A binder for this site has to reconcile different kinds of chemistry. On the target, a DUF4258 domain-containing protein from a Candidatus Melainabacteria bacterium, nonpolar side chains lie among acids, bases and exposed backbone groups. Covering the nonpolar surface is generally favorable, but any polar group stripped of water along the way needs a new partner.

The binder is a nanobody, numbered sequentially along its chain rather than by an antibody scheme. All structures and binding effects here are computed, and however plausible, none has been measured.

Target sequence: MDFSSIDFRLHAVQRMYERGITTVDVKEVMKNGKIIEQYLDDKPFPSYLISGFINEKSLHIVVAIDNKTKKAIIITVYEPDPKLWQAGFEKRR

Starting nanobody: QVQLVESGGGLVQAGGSLRLSCAASGFISPNSVMAWYRQAPGKEREWVAAITSADGIARYADSVKGRFTISRDNAKNTVYLQMNSLKPEDTAVYYCNVDWVDDNGKLYEYWGQGTQVTVSA

Computed backbone of the complex, before any changes:
């Protein structure tokens, strides 16, 4: 996954505000997280589910990548629910 | 346009302390996050600490928790990094950063030029 800039969908900004998630948190998970699902046929751009940790909190990020402009577009951000995800938050229960 | 100027770097022995400052000029959104990053030779830049402008909530990378403290002087638009119990592994160029996202989802991101911190054994 290759990108040089990050933009946010307004839904993602609202989720970040509601959950106390900062732009630093998103940048860290985008850099050091793991792609756990890929949606290469998504339009207009392929998208990815990224799982990572910042401090002790787990975050999931759904991101679309415009490969021509190298822009990442953050679609949503959330803390994965441990009732729905196995320990490590990479596989569903 | 935002300009960020770091200061306070230098050479210090292991176990010592330094205080870095970052003075910001220009418009900064009240919803911004100010942060410190560092980059050692041959390594990628890594996040160290961040503080939210609105409510002053601080967060730290695991490698610096308990040793470093980020703080902000709202009147001076300046962020500080107090670094205690320094280790040779803390040797790096330290960069100040400020980010915010506008009403259209665009990320504004500004970086300082960096200040060198060298910790000798």
């Amino acid at each position: 996954m290759d990108f040089s800039s990050i933009d946010f969908r307004l839904h993602a900004v609202q989720r970040m505000y509601e959950r106390g998630i900062t732009t630093v948190d998103v940048k860290e998970v985008m850099k050091n997280g793991k792609i756990i699902e890929q949606y290469l046929d998504d339009k207009p751009f392929p998208s990815y589910l990224i799982s990572g940790f910042i401090n002790e909190k787990s975050l999931h990020i759904v991101v679309a990548i415009d490969n021509k402009t190298k822009k990442a577009i953050i679609i949503t951000v959330y803390e994965p629910d441990p009732k729905l995800w196995q320990a490590g938050f990479e596989k569903r229960r | 346009q935002v300009q960020l100027v770091e200061s306070g770097g230098g050479l210090v022995q292991a176990g010592g302390s330094l205080r870095l400052s970052c003075a910001a000029s220009g418009f900064i959104s009240p919803n911004s996050v100010m942060a410190w990053y560092r980059q050692a030779p041959g390594k990628e830049r890594e996040w160290v600490a961040a503080i939210t402008s609105a409510d002053g909530i601080a967060r730290y990378a695991d490698s610096v928790k308990g040793r470093f403290t980020i703080s902000r002087d709202n009147a001076k638009n300046t962020v500080y990094l107090q670094m205690n119990s320094l280790k040779p592994e803390d040797t790096a160029v330290y960069y100040c950063n400020v980010d915010w996202v506008d009403d259209n989802g665009k990320l504004y991101e500004y970086w300082g030029q960096g200040t060198q911190v060298t910790v000798s054994a």

In the starting model, the binder's CDR3 loop lies against the target strand bearing I6 and F8 and reaches K27 on a target helix. Framework residue W47 rests on target V24, E28 and I54, while CDR2 meets target G20 and D25. Each trial is compared with the reference, the best design so far, which is initially this one.

## Trial 1: D55G and D99F

With D55G in CDR2 and D99F in CDR3, predicted binding is much weaker. Binder D55 has no steady contact to lose, whereas D99 forms a salt bridge with target K27. Phenylalanine cannot replace that charge pairing, making D99F the likelier cause, though the variant cannot be placed reliably enough to tell.

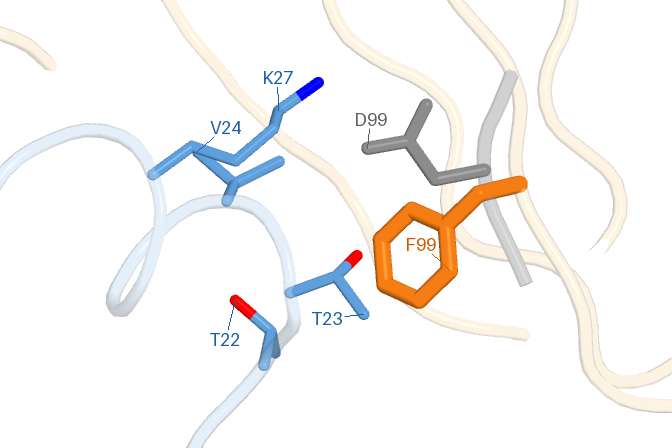
D99F, laid onto the reference pose, is shown near target T23 and K27, with the old side chain gray, the new one orange and target residues blue. Throughout, dashed lines are the polar contacts of just the one model drawn; the text goes by what most predictions agree on, which may be fewer bonds.

## Trial 2: D103E and N104D

The CDR3 edits D103E and N104D leave predicted binding about the same. Originally, both residues graze target L10, and N104 also brushes target F8; only the touch on F8 remains. Such peripheral positions probably stay wet enough to accommodate extra charge. The reference stands.

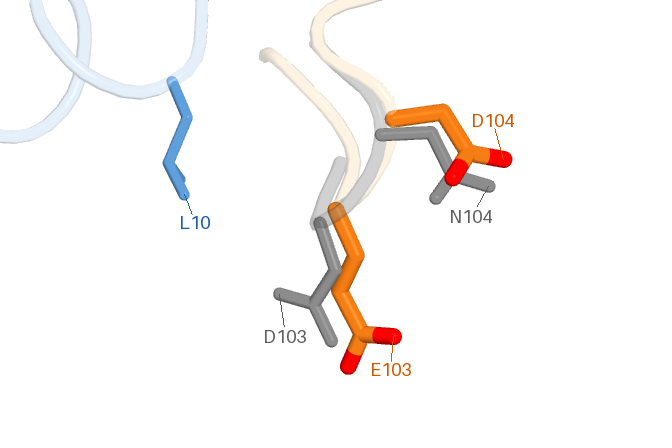
D103E and N104D are shown beside target L10.

## Trial 3: A54R and D103E

Combining A54R in CDR2 with D103E makes the modelled interaction stronger. Alanine has no steady contact, while the longer arginine just reaches Y17 on a target helix. Binder E103 skims target L10 as aspartate did. These faint contacts do not explain the gain, and neither edit is isolated. Both enter the new reference.

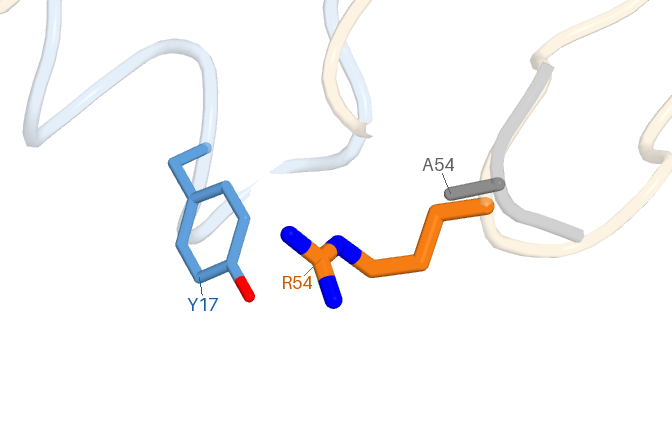
A54R is shown with target Y17.

## Trial 4: G105D and L107A

The variant carrying G105D and L107A, both in CDR3, is expected to be a much weaker binder. In the reference, G105 hydrogen-bonds to target F8, backbone to backbone, and L107 packs against target I6, F8 and T23. Alanine removes most of that nonpolar bulk, while aspartate brings charge close to the backbone pairing. Either could be costly, and no dependable pose emerges.

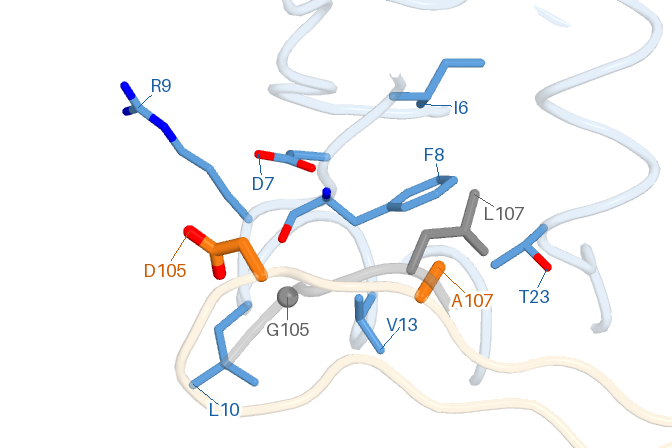
G105D and L107A are shown with target residues including I6, F8 and T23.

## Trial 5: T52S and G105A

Together, T52S in CDR2 and G105A are predicted to be harmless. Serine brushes target T22 just as threonine does. Binder A105 trades glycine's backbone bond for packing on target F8. Elsewhere, binder L107 loses target I6 and T23, but R54 bonds to the backbone of target Y17 and V101 reaches target V13. Gains and losses may cancel, and the reference is unchanged.

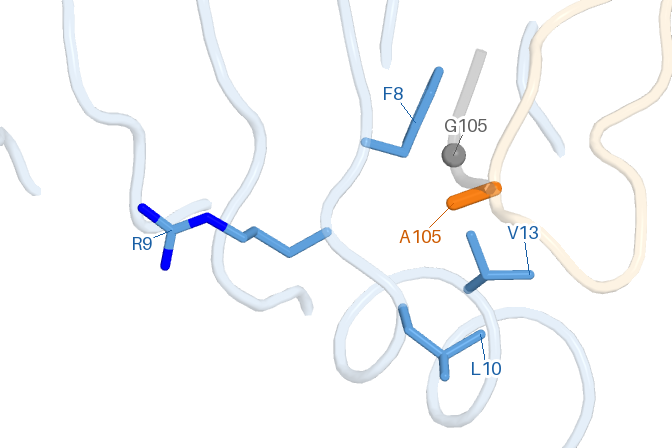
G105A is shown near target F8, R9, L10 and V13.

## Trial 6: R59K and E109D

Predicted binding is stronger with R59K in CDR2 and E109D in CDR3. Both preserve charge and partners. Binder K59 keeps the hydrogen bond to the target G20 backbone and the salt bridge with D25, still near the like charge of target K57. Binder D109 still pairs with target K27.

Meanwhile, framework D62 gains hydrogen bonds and packing with target N55, and binder V33 eases off target T22 and V24. The shorter side chains may let the nanobody settle differently, although their effects cannot be separated. This design becomes the reference.

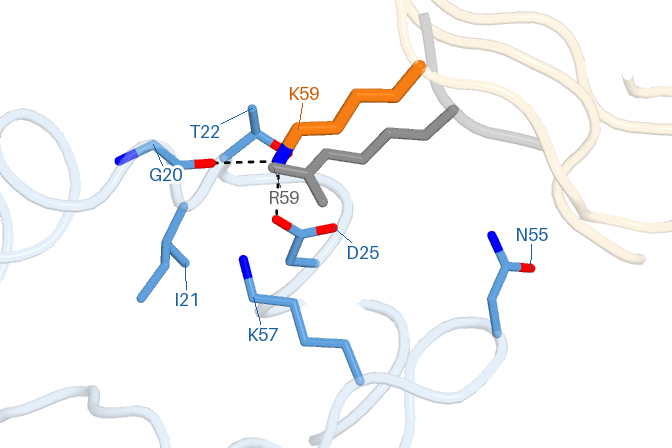
R59K is shown with target G20, D25, N55 and K57.

## Trial 7: D99R and G105L

D99R with G105L ranks far lower, and the model finds no convincing placement. In the reference, binder D99 hydrogen-bonds to target T23 as well as pairing with K27. Arginine would turn that attraction into repulsion, while leucine may crowd the backbone bond between binder G105 and target F8.

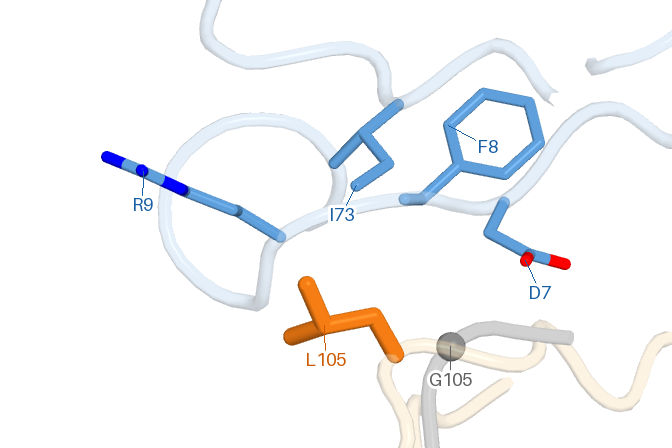
G105L is shown near target D7, F8 and R9.

## Trial 8: K59Y and V101F

The modelled interaction gets much weaker when K59Y accompanies the CDR3 edit V101F. Binder F101 extends valine's contact with target F8 to V13, M16 and T23. However, Y59 merely packs on target T22, giving up lysine's bonds to G20 and D25, and binder L107 loses both its packing and a backbone bond with target I6. The added nonpolar contact apparently fails to repay these losses.

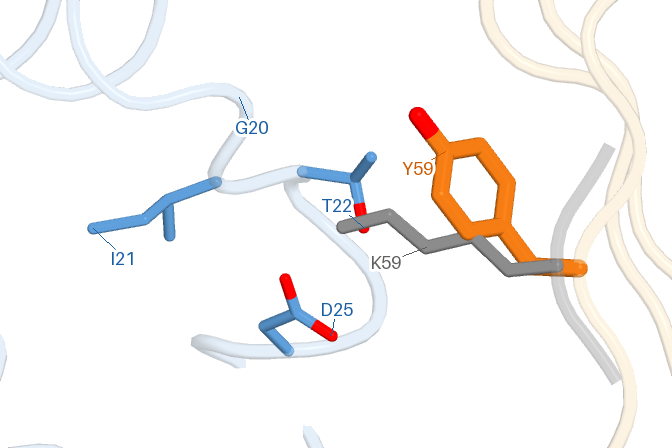
K59Y is shown with target G20, T22 and D25.

## Trial 9: T52S and L107F

T52S plus L107F is predicted to be harmful. Binder S52 loses threonine's faint touch on target T22. F107 covers the same target residues as leucine (I6, F8, T23 and K27), but the backbone pairing with I6 gives way to a hydrogen bond with D7. Since T52S appeared in a neutral pair earlier, suspicion falls on the rigid ring, which may shift the loop along the strand.

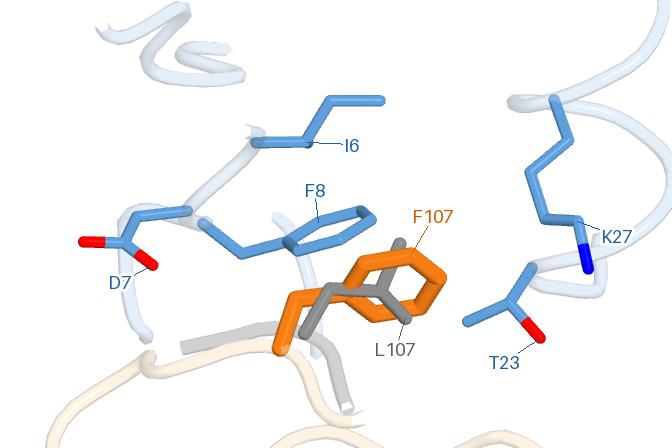
L107F is shown among target I6, D7, F8, T23 and K27.

## Trial 10: N97Q and G105D

Pairing N97Q in CDR3 with G105D gives much weaker predicted binding. Binder N97 hydrogen-bonds to target K27 in the reference, and glutamine would carry the same amide farther out, perhaps past its best position. Aspartate again replaces the glycine bonded to target F8. Without a trustworthy pose, the blame stays unassigned.

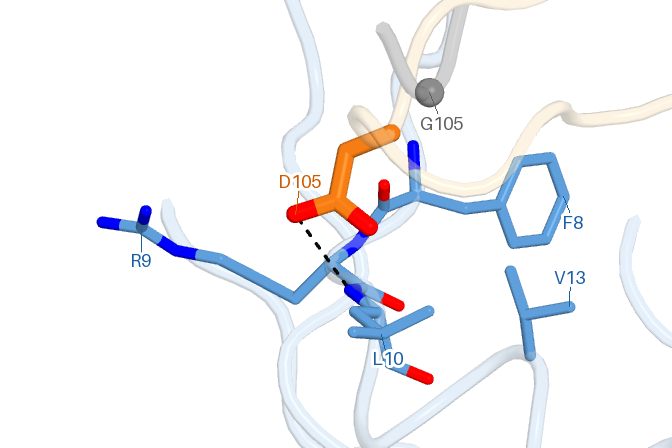
G105D is shown near target F8, R9, L10 and V13.

## Trial 11: D99H and G105K

A nanobody bearing D99H and G105K is expected to be a far weaker binder. Histidine can hydrogen-bond, but it lacks the negative charge that binder D99 offers target K27. Lysine adds a long side chain where binder G105 meets the target F8 backbone. The complex is too uncertain to show which matters more.

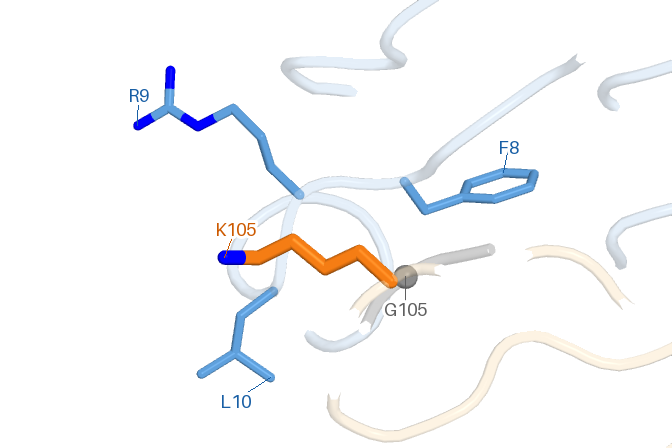
G105K is shown beside target F8, R9 and L10.

## Trial 12: A50S and N97P

With A50S in CDR2 and N97P, the design ranks far lower and has no reliable pose. Binder A50 lightly touches target V24, a poor partner for serine's hydroxyl. Proline removes the amide that bonds to target K27, and it may also distort the base of CDR3.

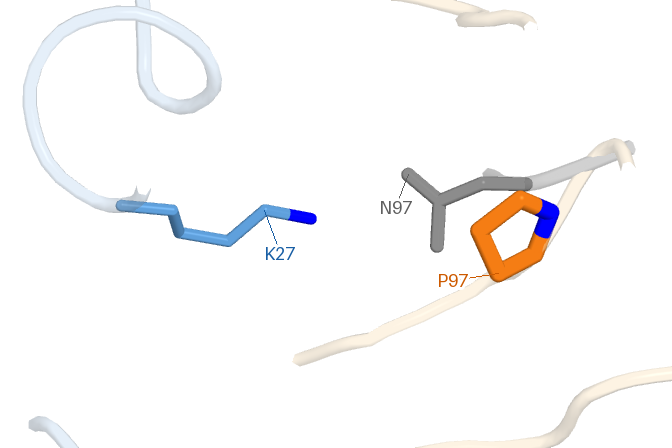
N97P, laid onto the reference pose, is shown with target K27.

## Trial 13: V33Y and D109Q

V33Y in CDR1 and D109Q make the modelled interaction much weaker. Tyrosine packs on target T22 and T23, which valine only grazes. Glutamine reduces the salt bridge with target K27 to a hydrogen bond, and binder N97 and L107 also lose that lysine. A new salt bridge from binder E44 to target K31 seemingly cannot compensate.

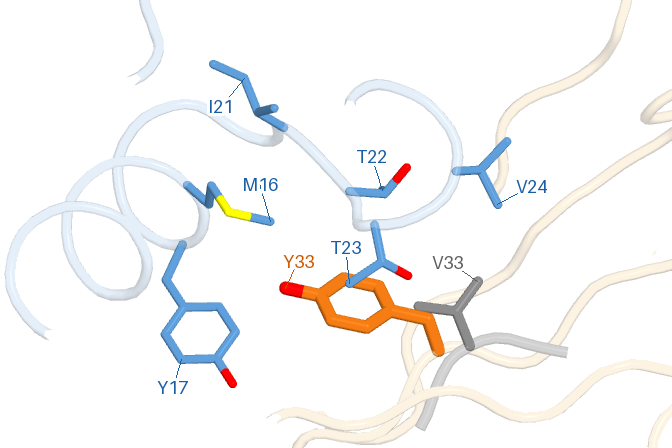
V33Y is shown with target residues including T22, T23 and V24.

## Trial 14: N97G and D109M

The combination of N97G and D109M is predicted to be very harmful. The reference residues give target K27 a hydrogen bond and a salt bridge, and neither glycine nor methionine has a side chain able to substitute. A poorly satisfied lysine is a plausible explanation, though the variant's placement is unresolved.

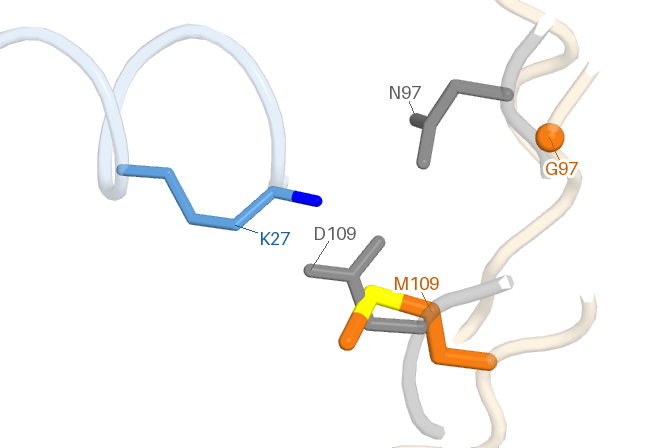
N97G and D109M are shown around target K27.

## Trial 15: V101F and G105K

Predicted binding becomes much weaker with V101F and G105K. Binder F101 again spreads from target F8 onto V13, M16 and T23, while K105 packs on target L10 and V13 in place of glycine's backbone bond to F8. Farther away, binder K59 loses target G20 and D62 loosens from target N55. The bulkier loop may tilt the whole nanobody.

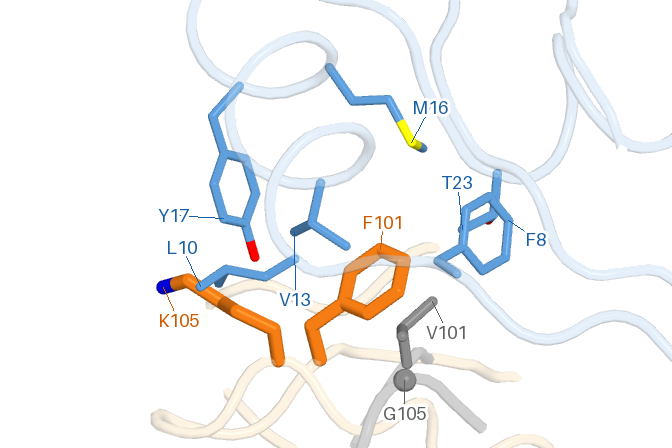
V101F and G105K are shown with target F8, L10, V13, M16 and T23.

## Trial 16: A35L and D109A

A35L in CDR1, made alongside D109A, ranks far lower. Leucine turns a slight touch on target V24 into real packing, but A109 abandons target K27, and binder D62 loses target N55. As in trial 13, extra packing appears not to offset a lost salt bridge, though the larger residue could itself be disruptive.

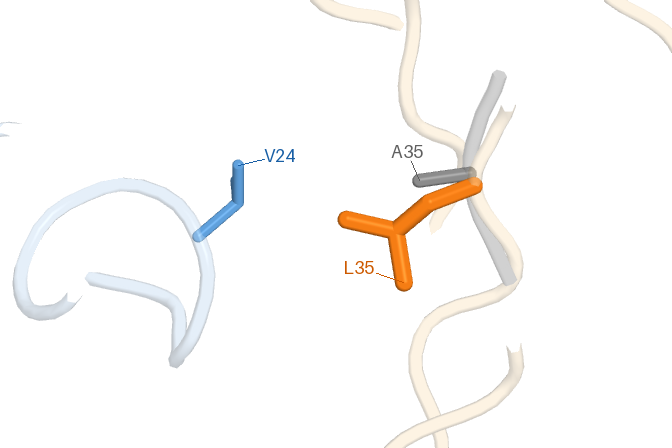
A35L is shown beside target V24.

## The final design

The best design overall comes from trial 6 and carries A54R, R59K, D103E and E109D. It has a confidently modelled interface and is expected to be a much stronger binder than the starting nanobody.

Final nanobody: QVQLVESGGGLVQAGGSLRLSCAASGFISPNSVMAWYRQAPGKEREWVAAITSRDGIAKYADSVKGRFTISRDNAKNTVYLQMNSLKPEDTAVYYCNVDWVDENGKLYDYWGQGTQVTVSA

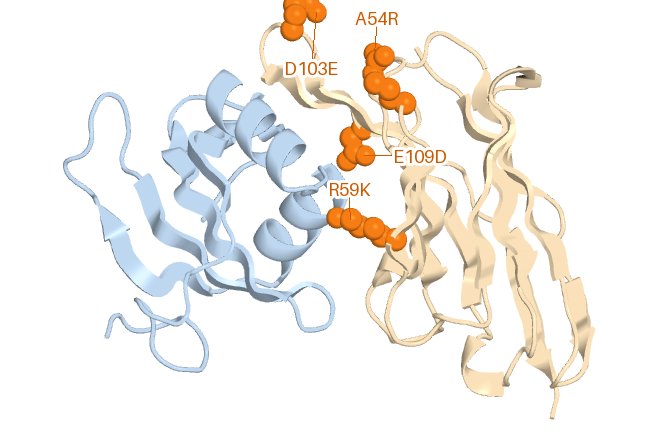
The final complex is shown with the target pale blue, the binder pale orange and side chains that differ from the start as orange spheres.

## What this target wants

The predictions favor surrounding target K27 with short polar side chains: acids at binder positions 99 and 109 and an amide at 97. Along the target strand, they favor L107 against I6 and F8, V101 against F8, and glycine at 105 for backbone pairing, with alanine tolerated. Elsewhere, they favor a positive residue at binder position 59 facing target G20 and D25, with framework W47 covering target V24 and E28, R45 bonding to target K31, and Y60 and D62 holding target N55.

Because edits came in pairs, individual preferences remain inferences. The pattern nevertheless argues against removing the acids around target K27, putting large or charged residues at binder position 105, or trading salt bridges and backbone bonds for extra bulk.